# Stepwise substitutions in a nanobody against a flagellar FlbD family protein

The target is a bacterial flagellar FlbD family protein.

Target sequence: MIELTKIDGEKILVNADEIETVESAFDTTITLKSGRKIIVKENKTLIAELVILYKRECNKGLFRDEQ

Starting nanobody, numbered sequentially along the chain: QVQLVESGGGLVQAGGSLRLSCAVSGRSFSDLIAGWFRQAPGKEREFVAGITSSGRGTYVADSAKGRFTISRDNAKNSVYLQMDSLKPEDTALYYCAAMEISLKSNFFDVDSYDYWGQGTQVTVSS

Co-folded model of the target and the binder:
């Protein structure tokens, strides 16, 4: 899960594995695999980095805990 | 223990430029998300700019977009805020901050940042 911020300021948790596309035209629109769309403040580059960081945290649990 | 030390603040004329630096010590900076916040007297601390650990993800607040640029140098354990076209409204105490990514981390949220500097004063005169 990554936390994103809707344009009205509401915080939401998004399952990174359910993200299909991220488009930044006027606002940033996330299209989920379900077809649902979410409009957020974070730009597409920031979201891509957050997804990468999330996946790295998941992989630490699979190979080695560096606690 | 992680420590953040800001530098580069000062007095500058409107339209001028400053570059703030933040030196990070005590652990590997390359694993941390970094940001700059500011607080004017009588106001709440507000987000200015943030940068992901790789430096590829950046965001600048709307009030500073096009004027401020955030960058980092992981080899030097430093994060920078280049401030151009400064306005009197930019006058504030500027804080460097850093956080470890978690399920509840929010790039814009003061409460998500685990480590804070003491701040450096930026004063913009007309």
């Amino acid at each position: 899960m990554i936390e994103l911020t809707k344009i009205d300021g509401e915080k939401i948790l998004v399952n990174a594995d359910e993200i299909e596309t991220v488009e930044s035209a006027f606002d940033t629109t996330i299209t989920l695999k379900s077809g649902r769309k979410i409009i957020v403040k974070e730009n597409k580059t920031l979201i891509a980095e957050l997804v990468i960081l999330y996946k790295r945290e998941c992989n630490k649990g699979l190979f080695r805990d560096e606690q | 223990q992680v420590q953040l030390v800001e530098s580069g603040g000062g007095l500058v004329q409107a339209g001028g430029s400053l570059r703030l630096s933040c030196a990070v010590s005590g652990r590997s900076f390359s694993d941390l998300i970094a940001g700059w916040f500011r607080q004017a007297p009588g106001k709440e601390r507000e987000f200015v700019a943030g940068i992901t650990s790789s430096g590829r993800g950046t965001y600048v607040a709307d009030s500073a977009k096009g004027r401020f640029t955030i960058s980092r140098d992981n080899a030097k354990n430093s994060v920078y805020l280049q401030m151009d076209s400064l306005k009197p409204e930019d006058t504030a105490l500027y804080y460097c901050a850093a956080m470890e990514i978690s399920l509840k981390s929010n790039f814009f949220d003061v409460d998500s940042y685990d480590y804070w500097g003491q701040g450096t004063q930026v004063t913009v005169s007309s």

Every structure and binding change described here was computed, and none was measured.

## Step 1: S54H

S54H, in the binder's CDR2, came out behind the starting design in the prediction. Neither molecule could be placed reliably on the target, so no contact explains the difference. The starting design remained the parent, the design on which the next substitution was made.

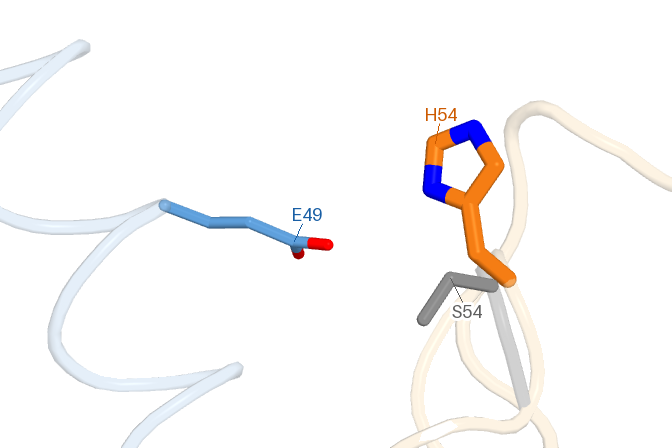
S54H near target Glu49, with the old binder laid onto the new pose; in the close-ups the old side chain is gray, the new one orange and the target's residues blue. The close-ups each come from a single predicted structure, whose polar contacts are dashed; the text goes by what most predictions agree on, which may be fewer bonds.

## Step 2: N106D

The prediction put N106D, in CDR3, behind the parent. Aspartate keeps the shape of asparagine but adds a negative charge. With both poses uncertain, the loss could not be traced to a target residue, and Asn106 stayed.

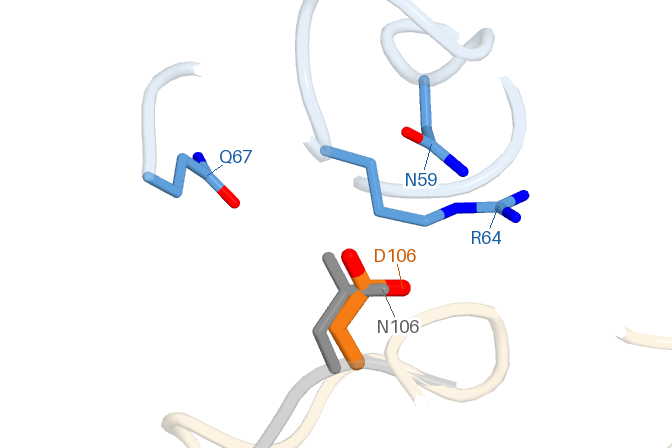
N106D with target Asn59, Arg64 and Gln67, the old binder laid onto the new pose.

## Step 3: I101Y

With I101Y, in CDR3, the design came out ahead in the prediction. The Ile101 parent had no dependable pose, whereas Tyr101 lay against the target's helical residues Leu53, Tyr54 and Glu57. A broad ring with a polar tip suits such a mixed surface, and it probably gave the loop an anchor. This variant became the parent.

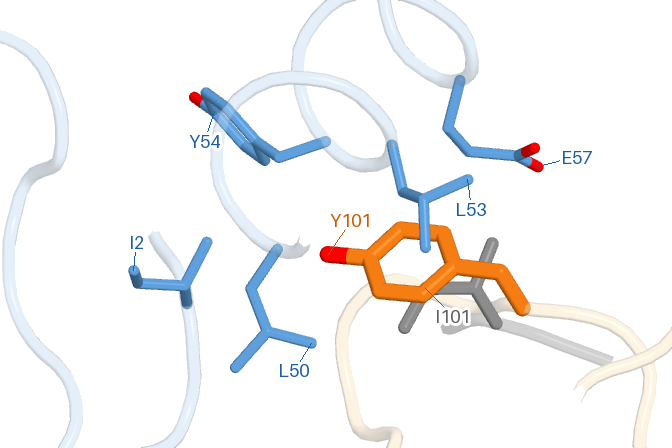
I101Y among target Ile2, Leu50, Leu53, Tyr54 and Glu57.

## Step 4: K104R

K104R, also in CDR3, finished about level with the parent in the prediction. Lysine and arginine each only grazed target Glu3, so neither made much use of its opposite charge. Binder Asn106 lost its packing against Glu3, with no evident net cost. Lys104 was retained.

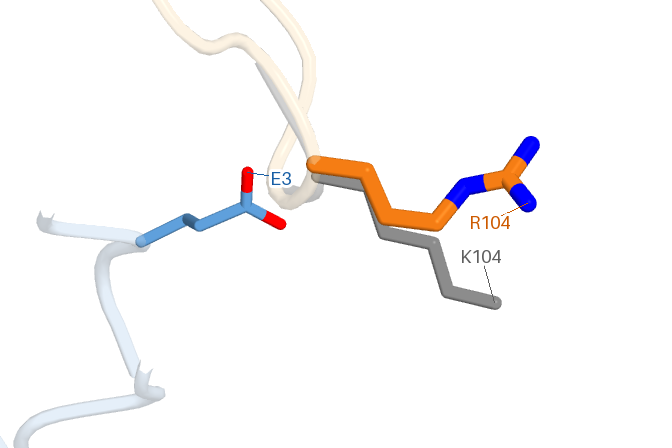
K104R beside target Glu3.

## Step 5: F108L

F108L moved the design ahead in the prediction. In CDR3, Phe108 had rested against target Thr5, Lys41 and Glu42, and Leu108 kept only Lys41 and Glu42. The lost contact does not explain a gain, but a compact, branched side chain may fit better than a ring against the carbon stems of these charged residues. Leu108 was carried forward.

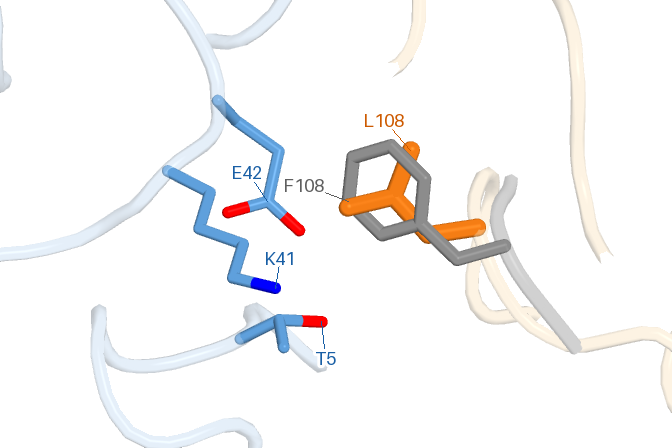
F108L with target Thr5, Lys41 and Glu42.

## Step 6: G57K

In the prediction, G57K fell far behind the parent. Gly57 of CDR2 had lightly touched target Thr45, Leu46 and Glu49, and with lysine the binder no longer had a reliable pose. Although Glu49 offered an opposite charge, there was probably too little room for a long side chain so close to the helix. The substitution was dropped.

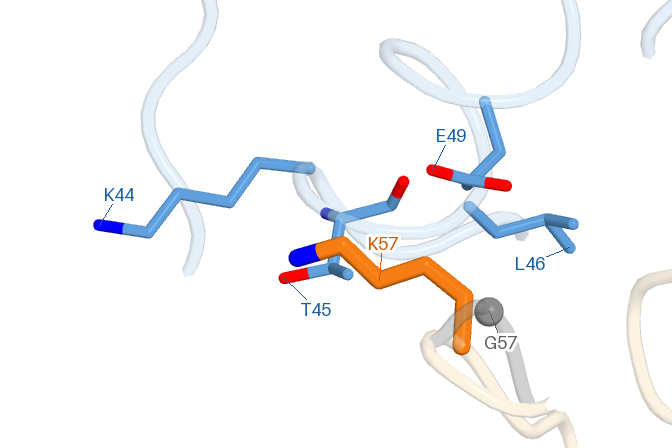
G57K near target Lys44, Thr45, Leu46 and Glu49, the variant laid onto the parent's pose.

## Step 7: S53F

S53F, in CDR2, came out behind in the prediction. Binder Ser53 had only brushed target Leu53, while phenylalanine settled against it. That looks like a useful hydrophobic pairing, so the contacts do not account for the result. Added contact need not improve a design, and Ser53 was kept.

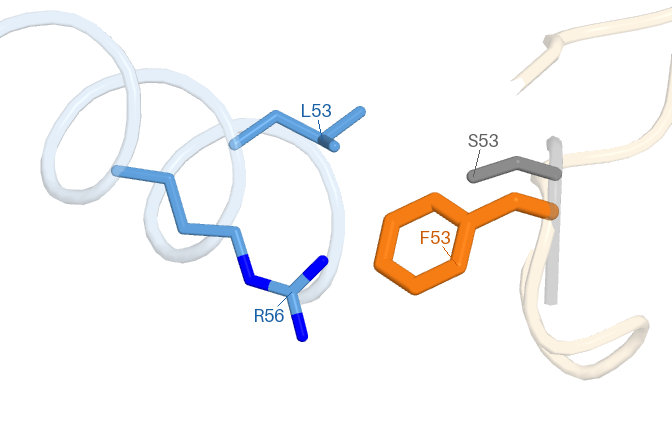
S53F beside target Leu53 and Arg56.

## Step 8: N106T

The N106T variant trailed the parent in the prediction. Binder Asn106 had hydrogen-bonded to Glu3 and Thr5 on a target strand and also packed against Glu3. With threonine, the pose became uncertain. The asparagine amide can both donate and accept hydrogen bonds, and a shorter, branched side chain probably could not reach the same partners. Asn106 remained.

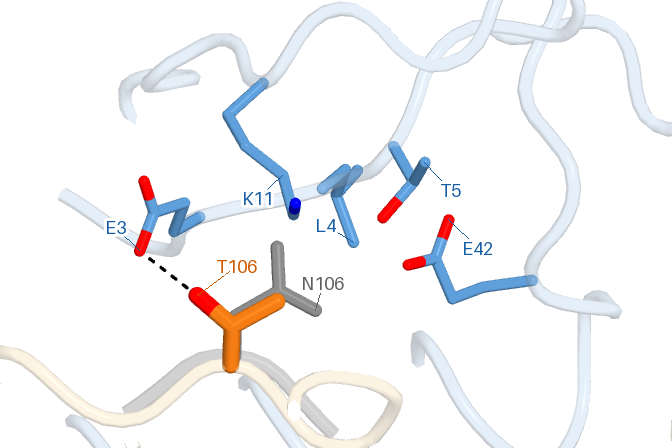
N106T with target Glu3, Leu4, Thr5, Lys11 and Glu42.

## Step 9: A34M+E100D+L103F+F107L

Together, A34M+E100D+L103F+F107L came out ahead in the prediction. Binder positions 34 in CDR1 and 100 in CDR3 had no persistent target contact before or after. Further along CDR3, Leu107 lay against target Leu46, as Phe107 had.

Leu103 had packed against target Tyr54 and Glu57, and the larger Phe103 reached Cys58 as well. That wider coverage of the helix was a plausible source of the gain, but this step alone could not separate the substitutions. All four entered the parent.

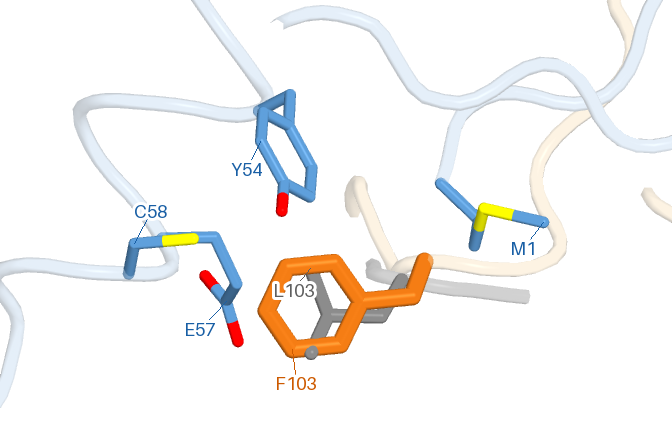
L103F with target Met1, Tyr54, Glu57 and Cys58.

## Step 10: T58N

T58N, in CDR2, left the prediction essentially unchanged. Threonine and asparagine both formed a hydrogen bond to target Asn43 through the binder's backbone. A main-chain bond can survive a change of side chain, which probably explains the tolerance. The parent kept Thr58.

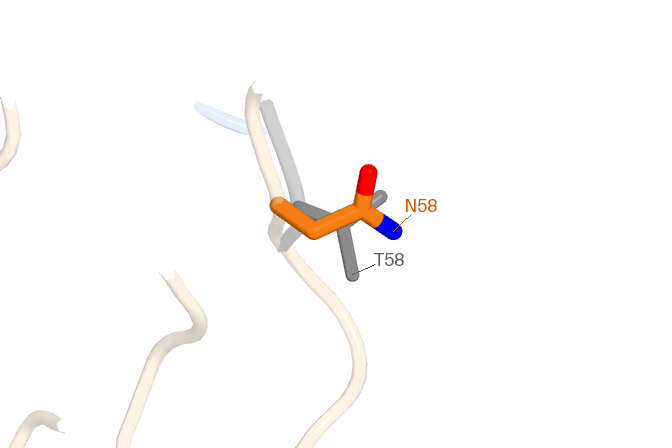
T58N, with no target residue close enough to be drawn.

## Step 11: G57A+Y59E+K104R+V110P

The prediction placed G57A+Y59E+K104R+V110P ahead of the parent. In CDR2, the added methyl group of Ala57 turned glycine's light touch on target Thr45, Leu46 and Glu49 into packing. Tyr59 had leaned on target Lys41 and Glu42. Glu59 instead hydrogen-bonded to Asn43, including its backbone, and lay against Asn43 and Leu46. A carboxylate is a good acceptor for such amide groups.

In CDR3, Arg104 only skimmed target Glu3, like the lysine before it, and neither Val110 nor Pro110 held a lasting contact. The contacts pointed to the CDR2 pair, though neither member was tested alone. The whole set was carried forward.

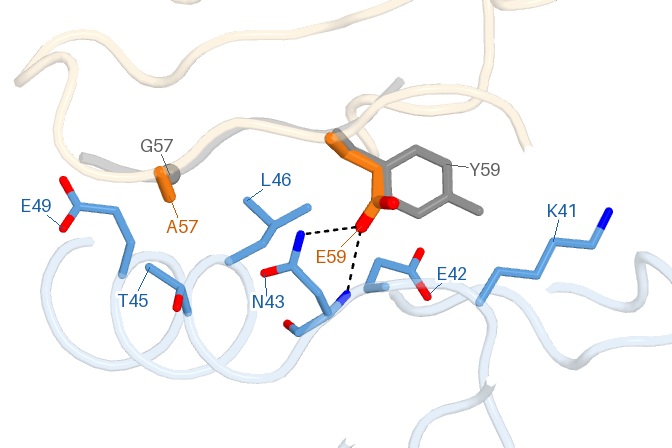
Y59E and G57A with target Lys41, Glu42, Asn43, Thr45, Leu46 and Glu49.

## Step 12: L108Y

L108Y came out behind in the prediction. Tyrosine met the same target residues as leucine, Lys41 and Glu42, so no lost partner explained the drop. Together with the earlier phenylalanine, it suggested that a ring fits this site less well than leucine does. Leu108 stayed.

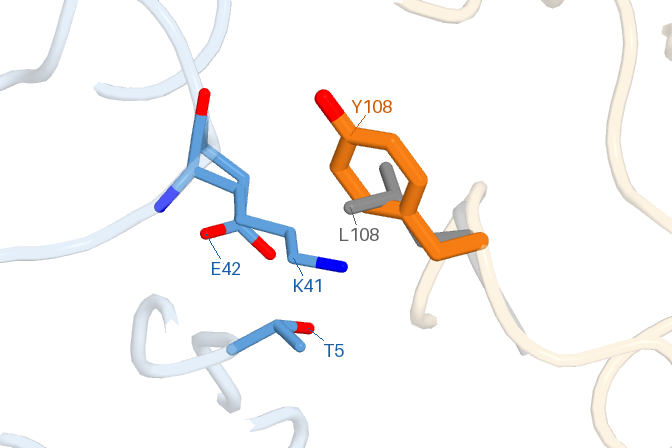
L108Y with target Thr5, Lys41 and Glu42.

## Step 13: Y101R

Y101R left the design far behind in the prediction. Binder Tyr101 had covered target Leu53, Tyr54 and Glu57 and hydrogen-bonded to the backbone of Tyr54. Arginine made only slight contact with Leu53.

The effects spread: binder Arg56 stopped packing against target Glu49, and binder Phe103 lost target Cys58. This suggested that the tyrosine helped seat both CDR2 and CDR3 on the helix, and it was retained.

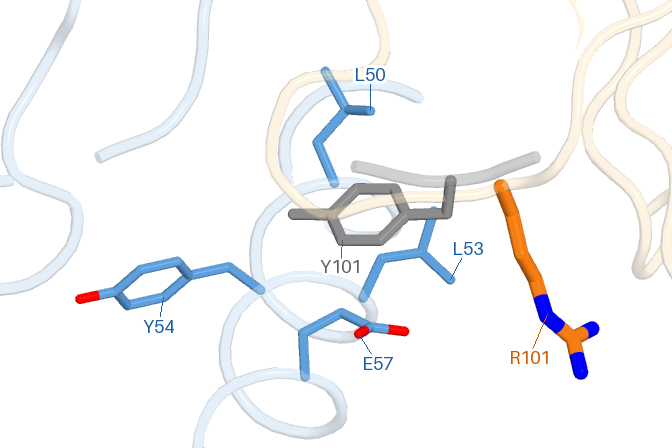
Y101R among target Leu50, Leu53, Tyr54 and Glu57.

## Step 14: F103L

Reverting one earlier substitution with F103L put the design behind in the prediction. Leucine still met target Tyr54 and Glu57 but no longer reached Cys58. This isolated position 103 and supported the inference that the ring's longer reach had contributed in step 9. Phe103 remained in the parent.

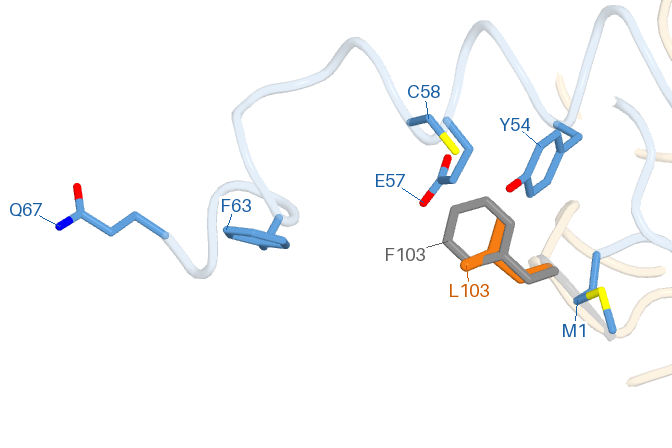
F103L with target Met1, Tyr54, Glu57, Cys58, Phe63 and Gln67.

## Step 15: L108M

L108M finished behind the parent in the prediction. Methionine also lay against target Lys41 and Glu42, so the contacts again gave no explanation. Since methionine has no ring, aromatic bulk could not be the whole story at this position. Leucine's compact, branched shape may be what mattered, and it was kept.

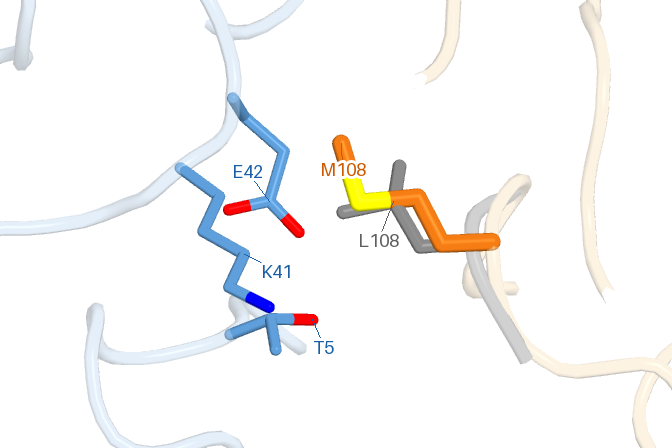
L108M with target Thr5, Lys41 and Glu42.

## Step 16: A57F+Y101F+R104I+S105G

The combination A57F+Y101F+R104I+S105G came out far behind in the prediction, and its pose was no longer dependable. Phe57 put a large ring where alanine had fitted against target Thr45, Leu46 and Glu49. Phe101 lacked the hydroxyl that tyrosine could offer to the backbone of target Tyr54. Binder Arg104 and Ser105 had only grazed target Glu3.

Crowding at position 57 would agree with the lysine result, but no single substitution could be blamed. None was kept.

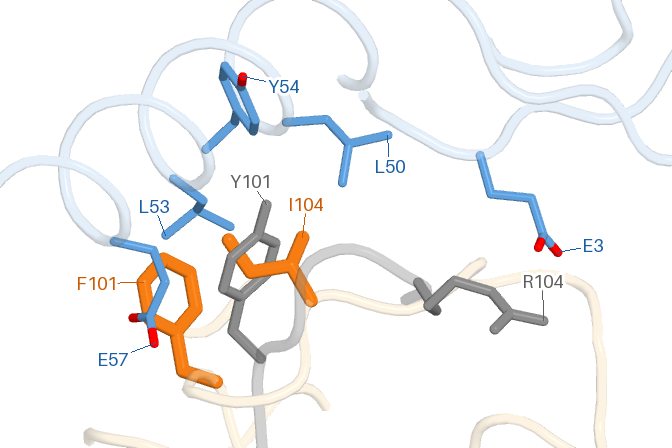
Y101F and R104I near target Glu3, Leu50, Leu53, Tyr54 and Glu57, the variant laid onto the parent's pose.

## Step 17: Y101K

With Y101K, the design dropped far behind in the prediction. The tyrosine's packing against target Leu53, Tyr54 and Glu57 disappeared, along with its hydrogen bond, and lysine brought a positive charge close to target Arg56. Binder Phe103 again lost Cys58. As with arginine, a flexible cation seemed a poor replacement for the ring, despite the acidic Glu57 nearby. Tyr101 stayed.

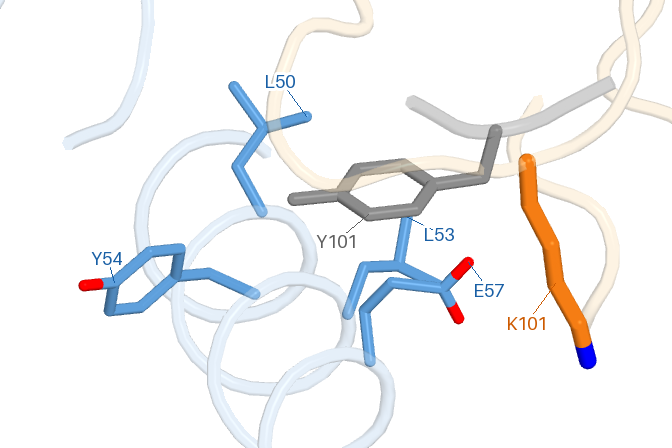
Y101K among target Leu50, Leu53, Tyr54 and Glu57.

## Step 18: S54Q

The prediction had S54Q roughly even with the parent. Binder Ser54 had hydrogen-bonded to target Glu49, whereas glutamine made no consistent contact. The bond therefore seemed dispensable, perhaps because water can readily replace an exposed polar partner. The parent kept Ser54.

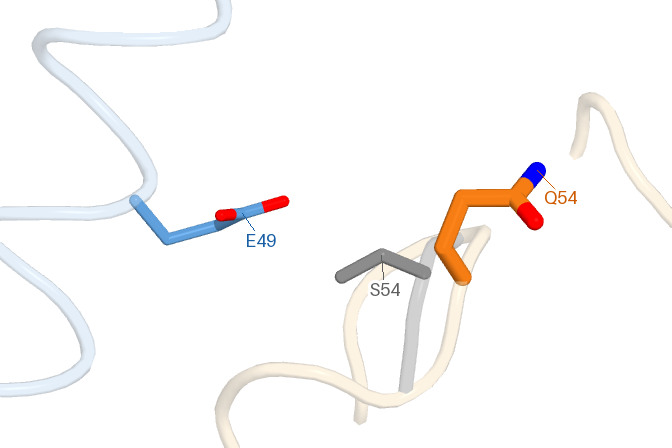
S54Q beside target Glu49.

## Step 19: A57G+T58S+E59Y+Y101I

A57G+T58S+E59Y+Y101I came out far behind in the prediction. Gly57 only brushed target Leu46 and Glu49, while Ser58 preserved the backbone hydrogen bond to target Asn43. Tyr59 returned to Lys41 and Glu42, giving up glutamate's bonds to Asn43. Ile101 touched Leu53 and Glu57 but lost both the packing and the hydrogen bond with Tyr54. Binder Leu108 also lost contact with target Glu42.

Three of these substitutions restored starting residues. The result agreed with the earlier gains without showing each position's share, and the variant was discarded.

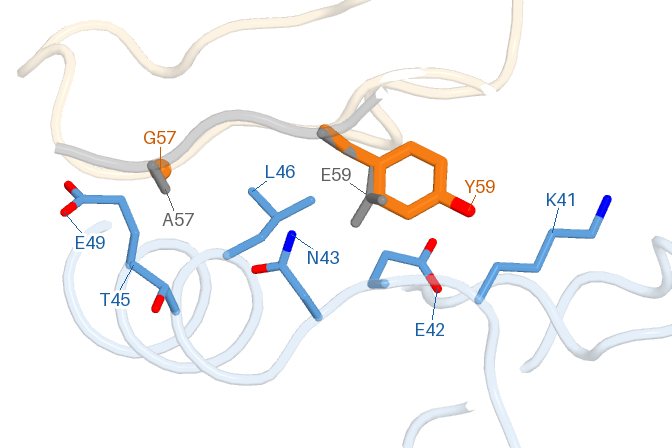
E59Y and A57G with target Lys41, Glu42, Asn43, Thr45, Leu46 and Glu49.

## The resulting design

The best design overall was the parent formed in step 11, carrying A34M+G57A+Y59E+E100D+I101Y+L103F+K104R+F107L+F108L+V110P. It came out far ahead of the starting nanobody in the prediction, although its modelled interface was only moderately certain.

Final sequence: QVQLVESGGGLVQAGGSLRLSCAVSGRSFSDLIMGWFRQAPGKEREFVAGITSSGRATEVADSAKGRFTISRDNAKNSVYLQMDSLKPEDTALYYCAAMDYSFRSNLLDPDSYDYWGQGTQVTVSS

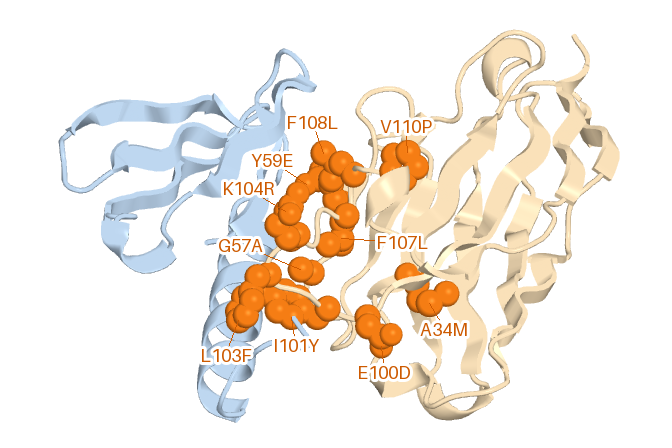
The whole final complex, with the target pale blue, the binder pale orange and the side chains that differ from the start as orange spheres.

## What this target wants from a binder

The predictions favored aromatic residues in CDR3 against the target helix from Leu53 to Cys58. The clearest preference was for tyrosine at binder position 101, which combined packing with a hydrogen bond to the backbone of Tyr54. Phenylalanine at 103 extended the coverage to Cys58.

In CDR2, they favored a small residue at 57 against target Thr45, Leu46 and Glu49, and an acceptor at 59 facing target Asn43. Alanine and glutamate filled these roles, though only as part of a group of substitutions. Position 58 bonded through its backbone and tolerated asparagine. Binder Thr52 and Arg56 also met target Glu49, the arginine through a salt bridge, but neither was varied.

At the target's strand and neighboring loop, the predictions favored asparagine at binder 106, bonding to Glu3 and Thr5, and leucine at 108, against Lys41 and Glu42. Binder Leu107 covered target Leu46, and binder Asp109 formed a salt bridge with target Lys11. Like charges remained close between binder Asp109 and target Glu3, and between the Arg56 residues of the two chains, but their cost was untested.

The predictions argued against long or bulky side chains at binder position 57, positive charges or isoleucine at 101, threonine at 106, phenylalanine at 53, and rings or methionine at 108. Histidine at 54 and aspartate at 106 also came out behind, but only in designs whose poses were uncertain.